Engineer: The site on this P-II family nitrogen regulator from an Omnitrophica bacterium is a helical surface where glutamates and lysines lie among leucines. A binder has to cover the hydrophobic side chains without leaving either kind of charge buried and unpaired.

The target is: MELLIIILNREDYLQKILSLLVEAGVKGATIINSEGLGHFLAYEVPIFAGLRHLIGERKGANRTILAVIEEEVFSKFKELLHEEEIDFTQSQTGIIVTIPIKEVIKHKP

The starting nanobody is: EVQLVESGGGLVQPGGSLRLSCVGSGRGFESYSVGWYRQAPGQEPEFLARIFVLGFTSYADSVKGRFTISRDLAKSTVYLQMDYLKPEDTAVYYCNARNSALGLDAWGQGTQVTVSS

Here is the predicted structure of the unmutated complex.
Amino acid sequence: MELLIIILNREDYLQKILSLLVEAGVKGATIINSEGLGHFLAYEVPIFAGLRHLIGERKGANRTILAVIEEEVFSKFKELLHEEEIDFTQSQTGIIVTIPIKEVIKHKP
Amino acid sequence: EVQLVESGGGLVQPGGSLRLSCVGSGRGFESYSVGWYRQAPGQEPEFLARIFVLGFTSYADSVKGRFTISRDLAKSTVYLQMDYLKPEDTAVYYCNARNSALGLDAWGQGTQVTVSS
């Protein structure tokens, strides 16, 4: 069992990423409105307003997606991302992280 | 397992329209994402469009604005509406149904589309 964390800077990818998670077999996910440090500095701190040239014009904050998943689901999700040409190594896309879970307590259906 | 049958191909004049159908049989067709691909002789297969389980659609840049994918779950059918057809659209068109959670992937036999001046 792993905790999947997706920090997503490309709002236009959100619906496709959620669809790919469902297709990979994710059973639930939480979507959080969030803001990256670079965005905060560029738009909220005047001395860093020059960072807007590096970040470009972006609407609002980013998104963070959390899901508790099996390793098999993450492997399938990665394959689907590749097939759909979503590349998190590209600038301004985001980060995908997985963390091993020691213990999970949830409703058991 | 899901079995797919494409139909609606044929001969059409440049600028014309066709609607392709991909009919799925078998249990759980609604849990598959469905995509359209085409292949001309001597060419690599080309992705055209996909409709995902949640209804989101994705298109290749080469067909955006001309092709529209849609779904009728009551009929277990996915459509590809092709408008403003060009000779370069001539190919065999295939539908693909995919459910990665179950490790399932099905292809139809294909339908020929010929755009002839």

Analyst: Every structure and outcome here is computed, and none is measured. Numbering runs sequentially along each chain, with no antibody scheme.

Engineer: Does the first step, R50->V with S100->D, sacrifice binding strength?

Analyst: Yes, predicted strength drops, so the start remains the current lead. In CDR2, R50 only grazes target E84, while S100 in CDR3 rests against target E23 and L80. The variant has no reliable placement, but an aspartate near E23 could be repelled.

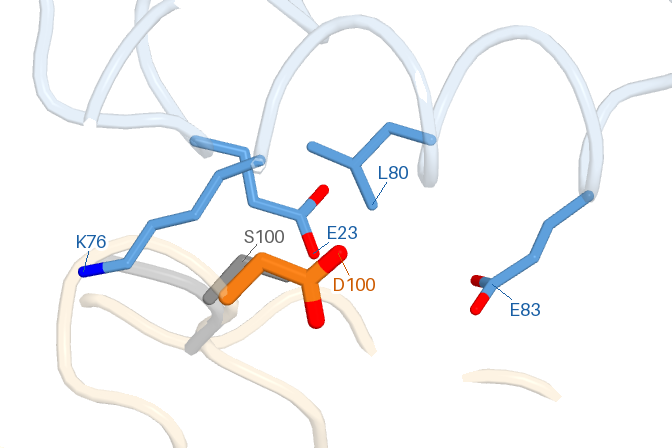
S100->D overlaid on the earlier pose near target E23, K76 and L80, with the old side chain gray, the new one orange and target residues blue. Each close-up shows one of several predicted models, with close polar atoms joined by dashes; only those that persist from model to model count as bonds in the text.

Engineer: What is the expected outcome of S100->R?

Analyst: Probably improved binding. The arginine keeps the packing against target E23 and L80, trades a backbone hydrogen bond to K76 for packing, and forms a salt bridge with E83. That charge pair plausibly explains the gain, and this becomes the current lead.

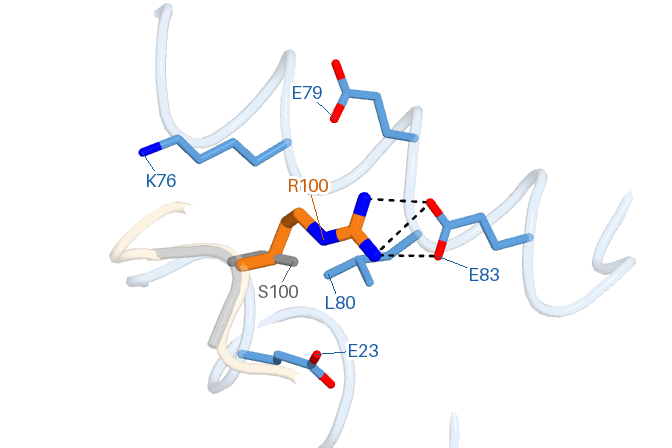
S100->R beside target E23, K76, L80 and E83.

Engineer: Would a variant with L54->I, F56->L and N99->K bind better or worse than the current lead?

Analyst: Far worse, by prediction. L54 lies against target V22, F56 covers target Q15 and K16, and N99 hardly reaches target E23. Reshaping the hydrophobic pair in CDR2 may spoil its fit, though no trustworthy pose emerges to show it.

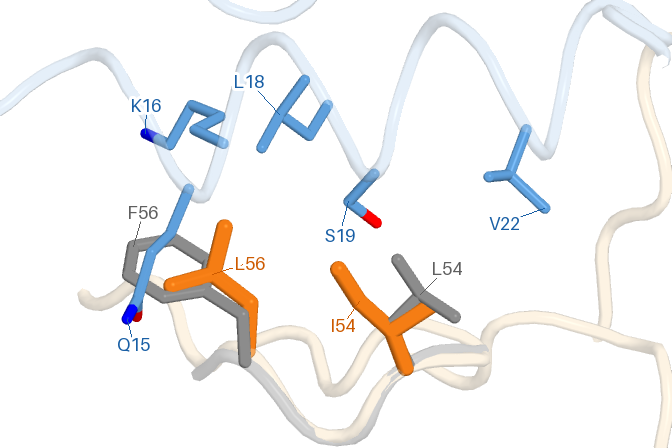
L54->I and F56->L near target Q15, K16 and V22.

Engineer: Tell me whether R100->S with D105->E affects binding.

Analyst: It seems to: modelled binding weakens. Serine gives up the salt bridge to target E83 and the packing on L80. Binder position 105 has no lasting contact either way, but binder R98 also stops packing on target E23 and L80.

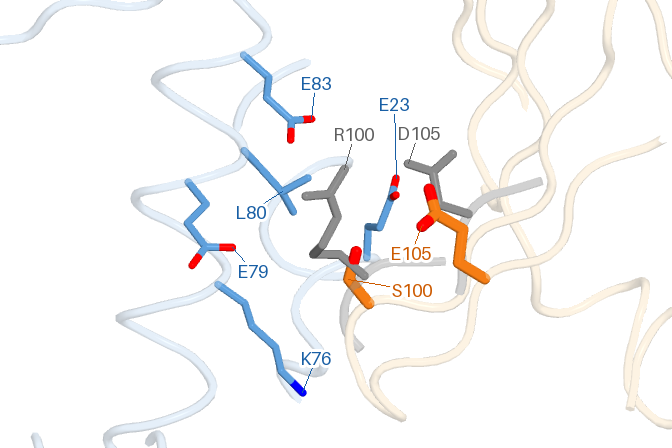
R100->S and D105->E, with target E23, K76, L80 and E83.

Engineer: True or false: the S58->R variant binds less tightly than the current lead.

Analyst: True, it is predicted to bind less tightly. This CDR2 serine hydrogen-bonds to target K16, whereas arginine packs and pairs with target E84. The exchange looks reasonable, so the contacts alone don't explain the loss.

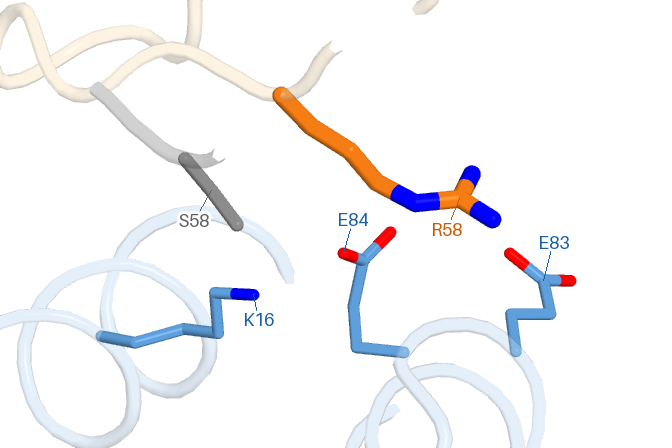
S58->R near target K16 and E84.

Engineer: Weaker or stronger: the binder with F52->T and S58->D?

Analyst: Much weaker in the prediction, with no dependable pose. F52 in CDR2 spans target K16, S19, L20 and E84, which threonine is probably too small to do. Aspartate at binder position 58 would also bring negative charge near target E84.

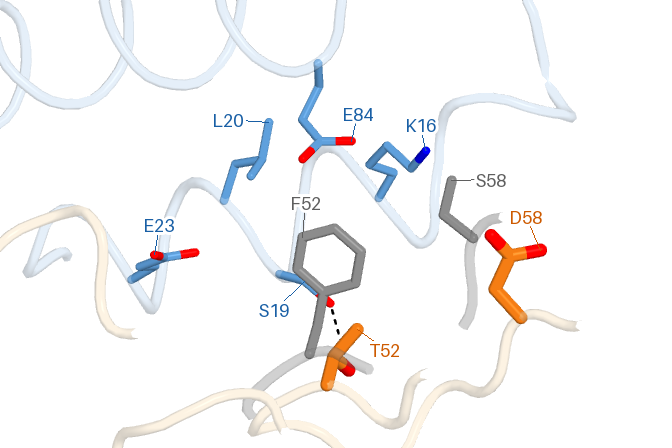
F52->T and S58->D among target K16, S19, L20 and E84.

Engineer: Does D105->E alone sacrifice binding strength?

Analyst: Yes, computed strength falls. Neither residue holds a target contact, yet binder R98 loses its packing on target E23 and L80 and its salt bridge to E84. D105 may help hold CDR3 in shape.

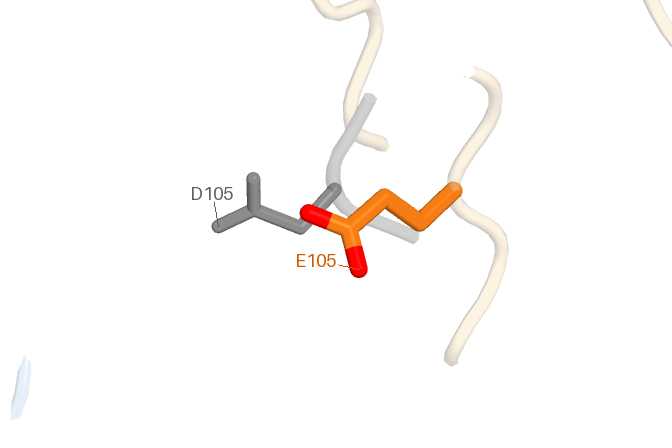
D105->E, with no target residue close enough to draw.

Engineer: What is the expected outcome of S33->L with R100->F?

Analyst: Probably diminished binding. S33 in CDR1 hydrogen-bonds to target E23, and R100 pairs with target E83. The variant's placement is uncertain, but neither hydrophobic replacement can supply those polar interactions.

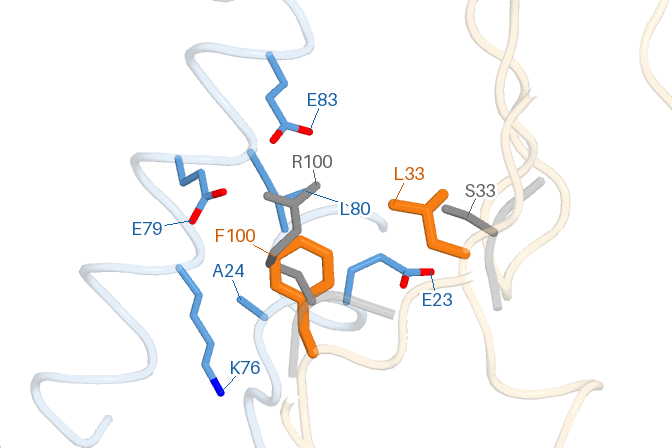
S33->L and R100->F near target E23, K76, L80 and E83.

Engineer: Would the S33->N variant bind better or worse than the current lead?

Analyst: Far worse, the prediction says, and it finds no convincing pose. Asparagine can donate hydrogen bonds too, so the contact with target E23 may depend on serine's small size as well as its polarity.

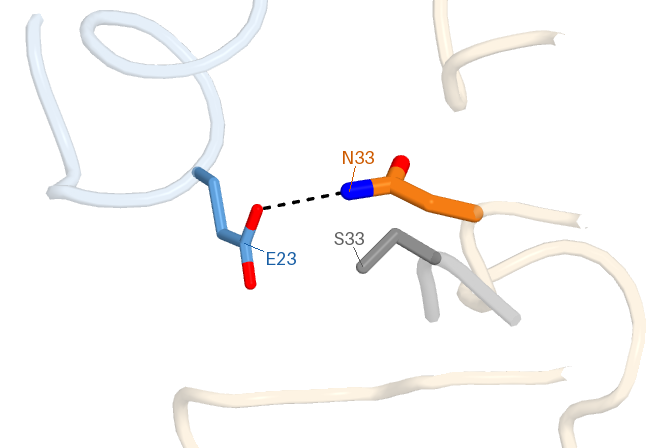
S33->N beside target E23.

Engineer: Tell me whether combining R50->G, F56->W and S58->E affects binding.

Analyst: It seems to: predicted binding weakens sharply. The complex is too uncertain to read. Tryptophan may crowd target Q15 and K16, where F56 sits, while the other mutations make the binder more negative near target E84.

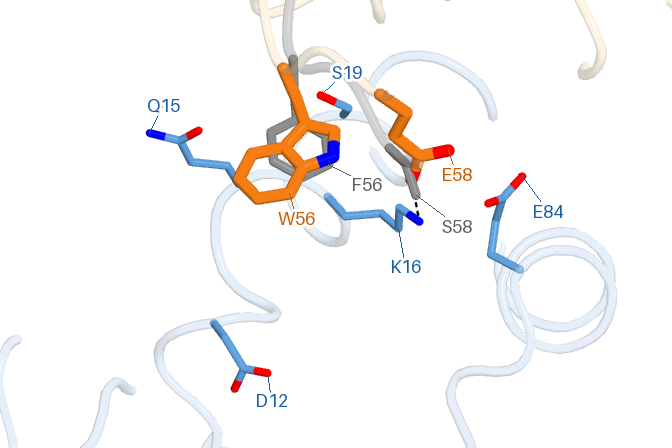
F56->W and S58->E near target Q15, K16 and E84.

Engineer: True or false: with L54->Q, F56->I and R100->I, the nanobody binds less tightly.

Analyst: True, far less tightly as modelled, and without a settled pose. This step removes the leucine on target V22, the ring on Q15 and K16, and the charge facing E83. Their shares of the loss can't be separated.

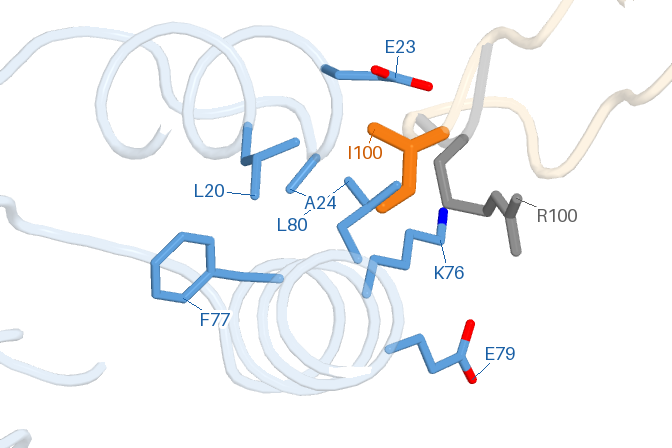
R100->I overlaid on the earlier pose near target E23, K76 and L80.

Engineer: Weaker or stronger: the binder with S33->L, F56->S and R98->H?

Analyst: Much weaker is the prediction. R98 in CDR3 forms salt bridges with target E23, E83 and E84, which a shorter, mostly neutral histidine is unlikely to replace. The binder's S33 hydroxyl and F56 ring also go, and no credible pose remains.

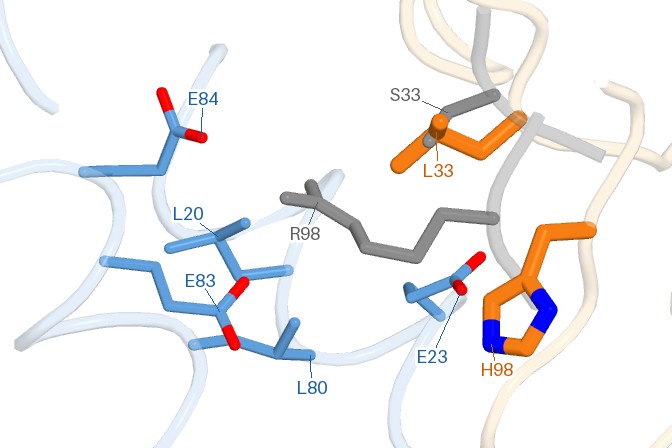
R98->H and S33->L near target E23, L80, E83 and E84.

Engineer: Does the combination of F52->R, L54->M and G103->D sacrifice binding strength?

Analyst: No, predicted strength improves, making this the current lead. R52 still packs on target L20 and E84, and adds salt bridges to E23, E83 and E84. M54 rests on target S19 where leucine met V22. In CDR3, D103 pairs with target K76, where glycine had no stable contact.

Meanwhile, binder R98 lets go of target E23, and binder S58 switches from target K16 to E84. Better charge matching is a likely reason for the gain, though no mutation is isolated.

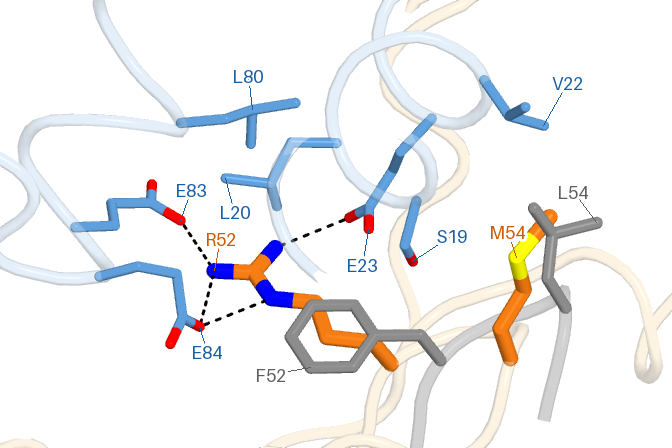
F52->R and L54->M among target S19, L20, E23, E83 and E84.

Engineer: What is the expected outcome of S58->R with R100->T?

Analyst: Probably improved binding, and both mutations carry forward. R58 replaces serine's hydrogen bond to target E84 with a salt bridge and also hydrogen-bonds to the E83 backbone. Going into this step, R100 pairs with target E79 but sits close to the positive K76. Threonine removes that like-charge encounter, keeps the backbone hydrogen bond to K76 and packs on target L80.

Since S58->R alone fares worse in the earlier setting, either its new surroundings suit it or T100 supplies the gain.

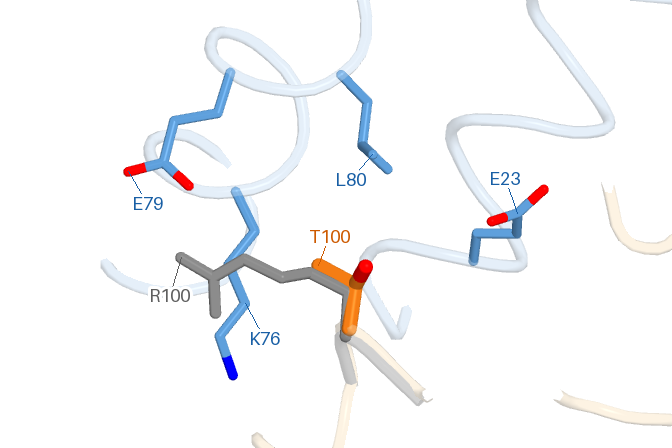
R100->T beside target K76, E79 and L80.

Engineer: Would the R52->H variant bind better or worse than the current lead?

Analyst: Worse, as computed. Histidine still packs on target E23 and E84 and hydrogen-bonds to both, but the salt bridges to those residues and E83 disappear. This acidic cluster appears to prefer a full positive charge.

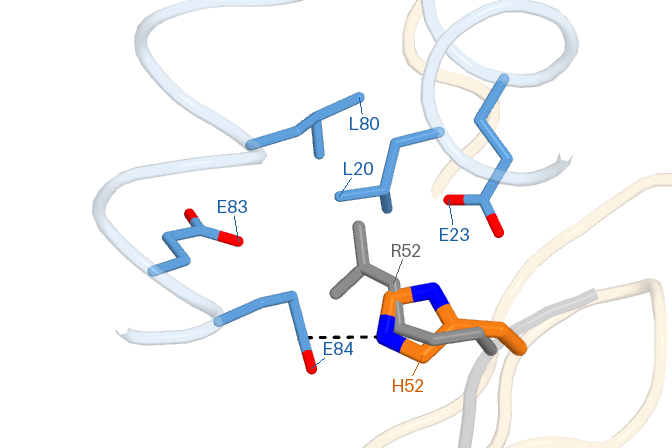
R52->H facing target E23, E83 and E84.

Engineer: Tell me whether R52->Y with M54->L affects binding.

Analyst: It seems to: expected binding weakens greatly. Tyrosine offers target E83 and E84 hydrogen bonds in place of salt bridges. L54 keeps the contact with target S19 and adds V22, so the lost charge is the likelier cause, though the mutations come together.

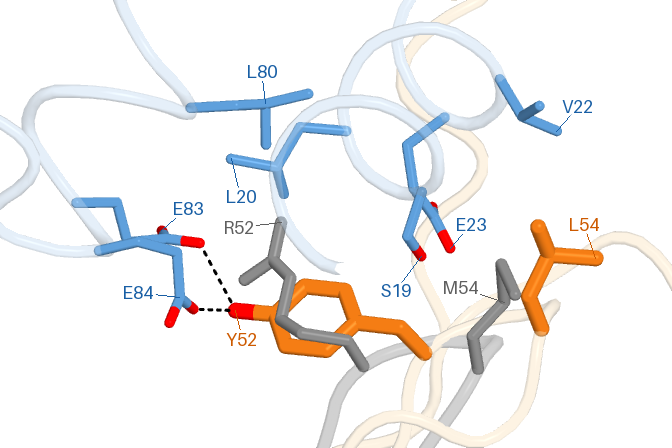
R52->Y and M54->L near target S19, V22, E23, E83 and E84.

Engineer: True or false: the variant with R50->M and R52->H binds less tightly.

Analyst: True, predicted binding is far weaker, with no reliable placement. Both mutations remove positive charge beside the target's glutamates. R50 only brushes target E83, but the drop exceeds that for R52->H alone, suggesting that it contributes longer-range attraction or structural support.

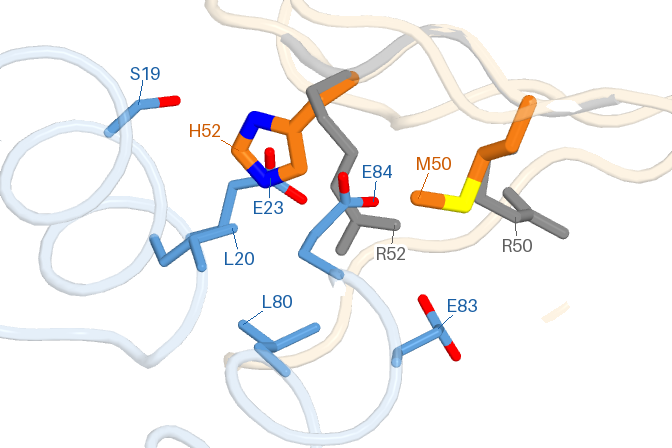
R50->M and R52->H overlaid on the earlier pose near target E23, E83 and E84.

Engineer: Weaker or stronger: the binder with R58->N and T100->V?

Analyst: Weaker, by prediction. N58 makes only a hydrogen bond to target E84, losing the salt bridge and the hold on E83. V100 keeps threonine's contacts and adds packing on target E23, but binder V53 loses its backbone hydrogen bond to that glutamate. Either mutation could contribute.

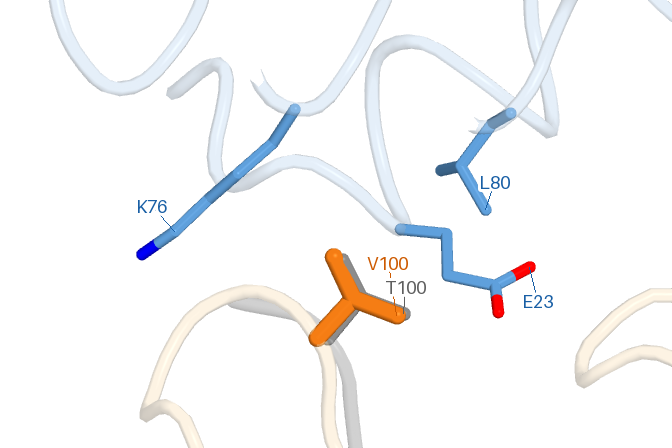
T100->V beside target E23, K76 and L80.

Engineer: Which design comes out best overall?

Analyst: The one carrying F52->R, L54->M, S58->R, S100->T and G103->D relative to the start. It is predicted to bind far better than the starting nanobody, with moderate confidence in its interface.

Its sequence is: EVQLVESGGGLVQPGGSLRLSCVGSGRGFESYSVGWYRQAPGQEPEFLARIRVMGFTRYADSVKGRFTISRDLAKSTVYLQMDYLKPEDTAVYYCNARNTALDLDAWGQGTQVTVSS

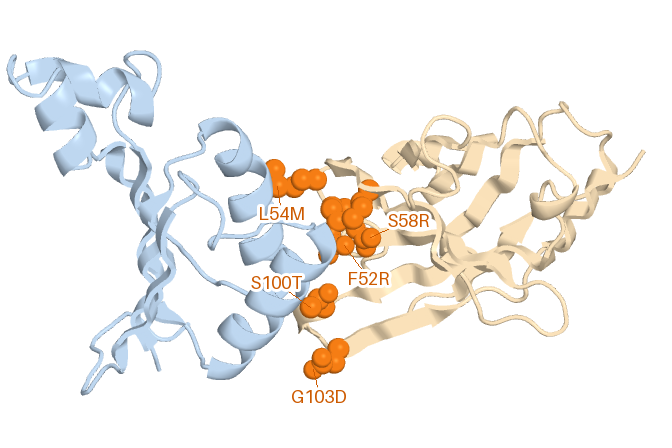
The whole final complex, with the target pale blue, the binder pale orange and side chains that differ from the start as orange spheres.

Engineer: What does this target want from a binder?

Analyst: The predictions favor arginines at binder positions 52 and 98 facing the target's E23, E83 and E84 cluster, joined by R58 in the final combination. Near target K76, they favor an uncharged T100 and an acidic D103, with backbone hydrogen bonds from T100 and A101. The binder's M54 and F56 supply hydrophobic packing along target Q15, K16 and S19, although neither position is varied alone.

They also favor keeping the binder's small S33, along with R50 and D105, which seem to matter despite little or no contact. They argue against adding acids beside the target's glutamates, enlarging S33, or trading the salt bridges of R52 for neutral hydrogen bonds.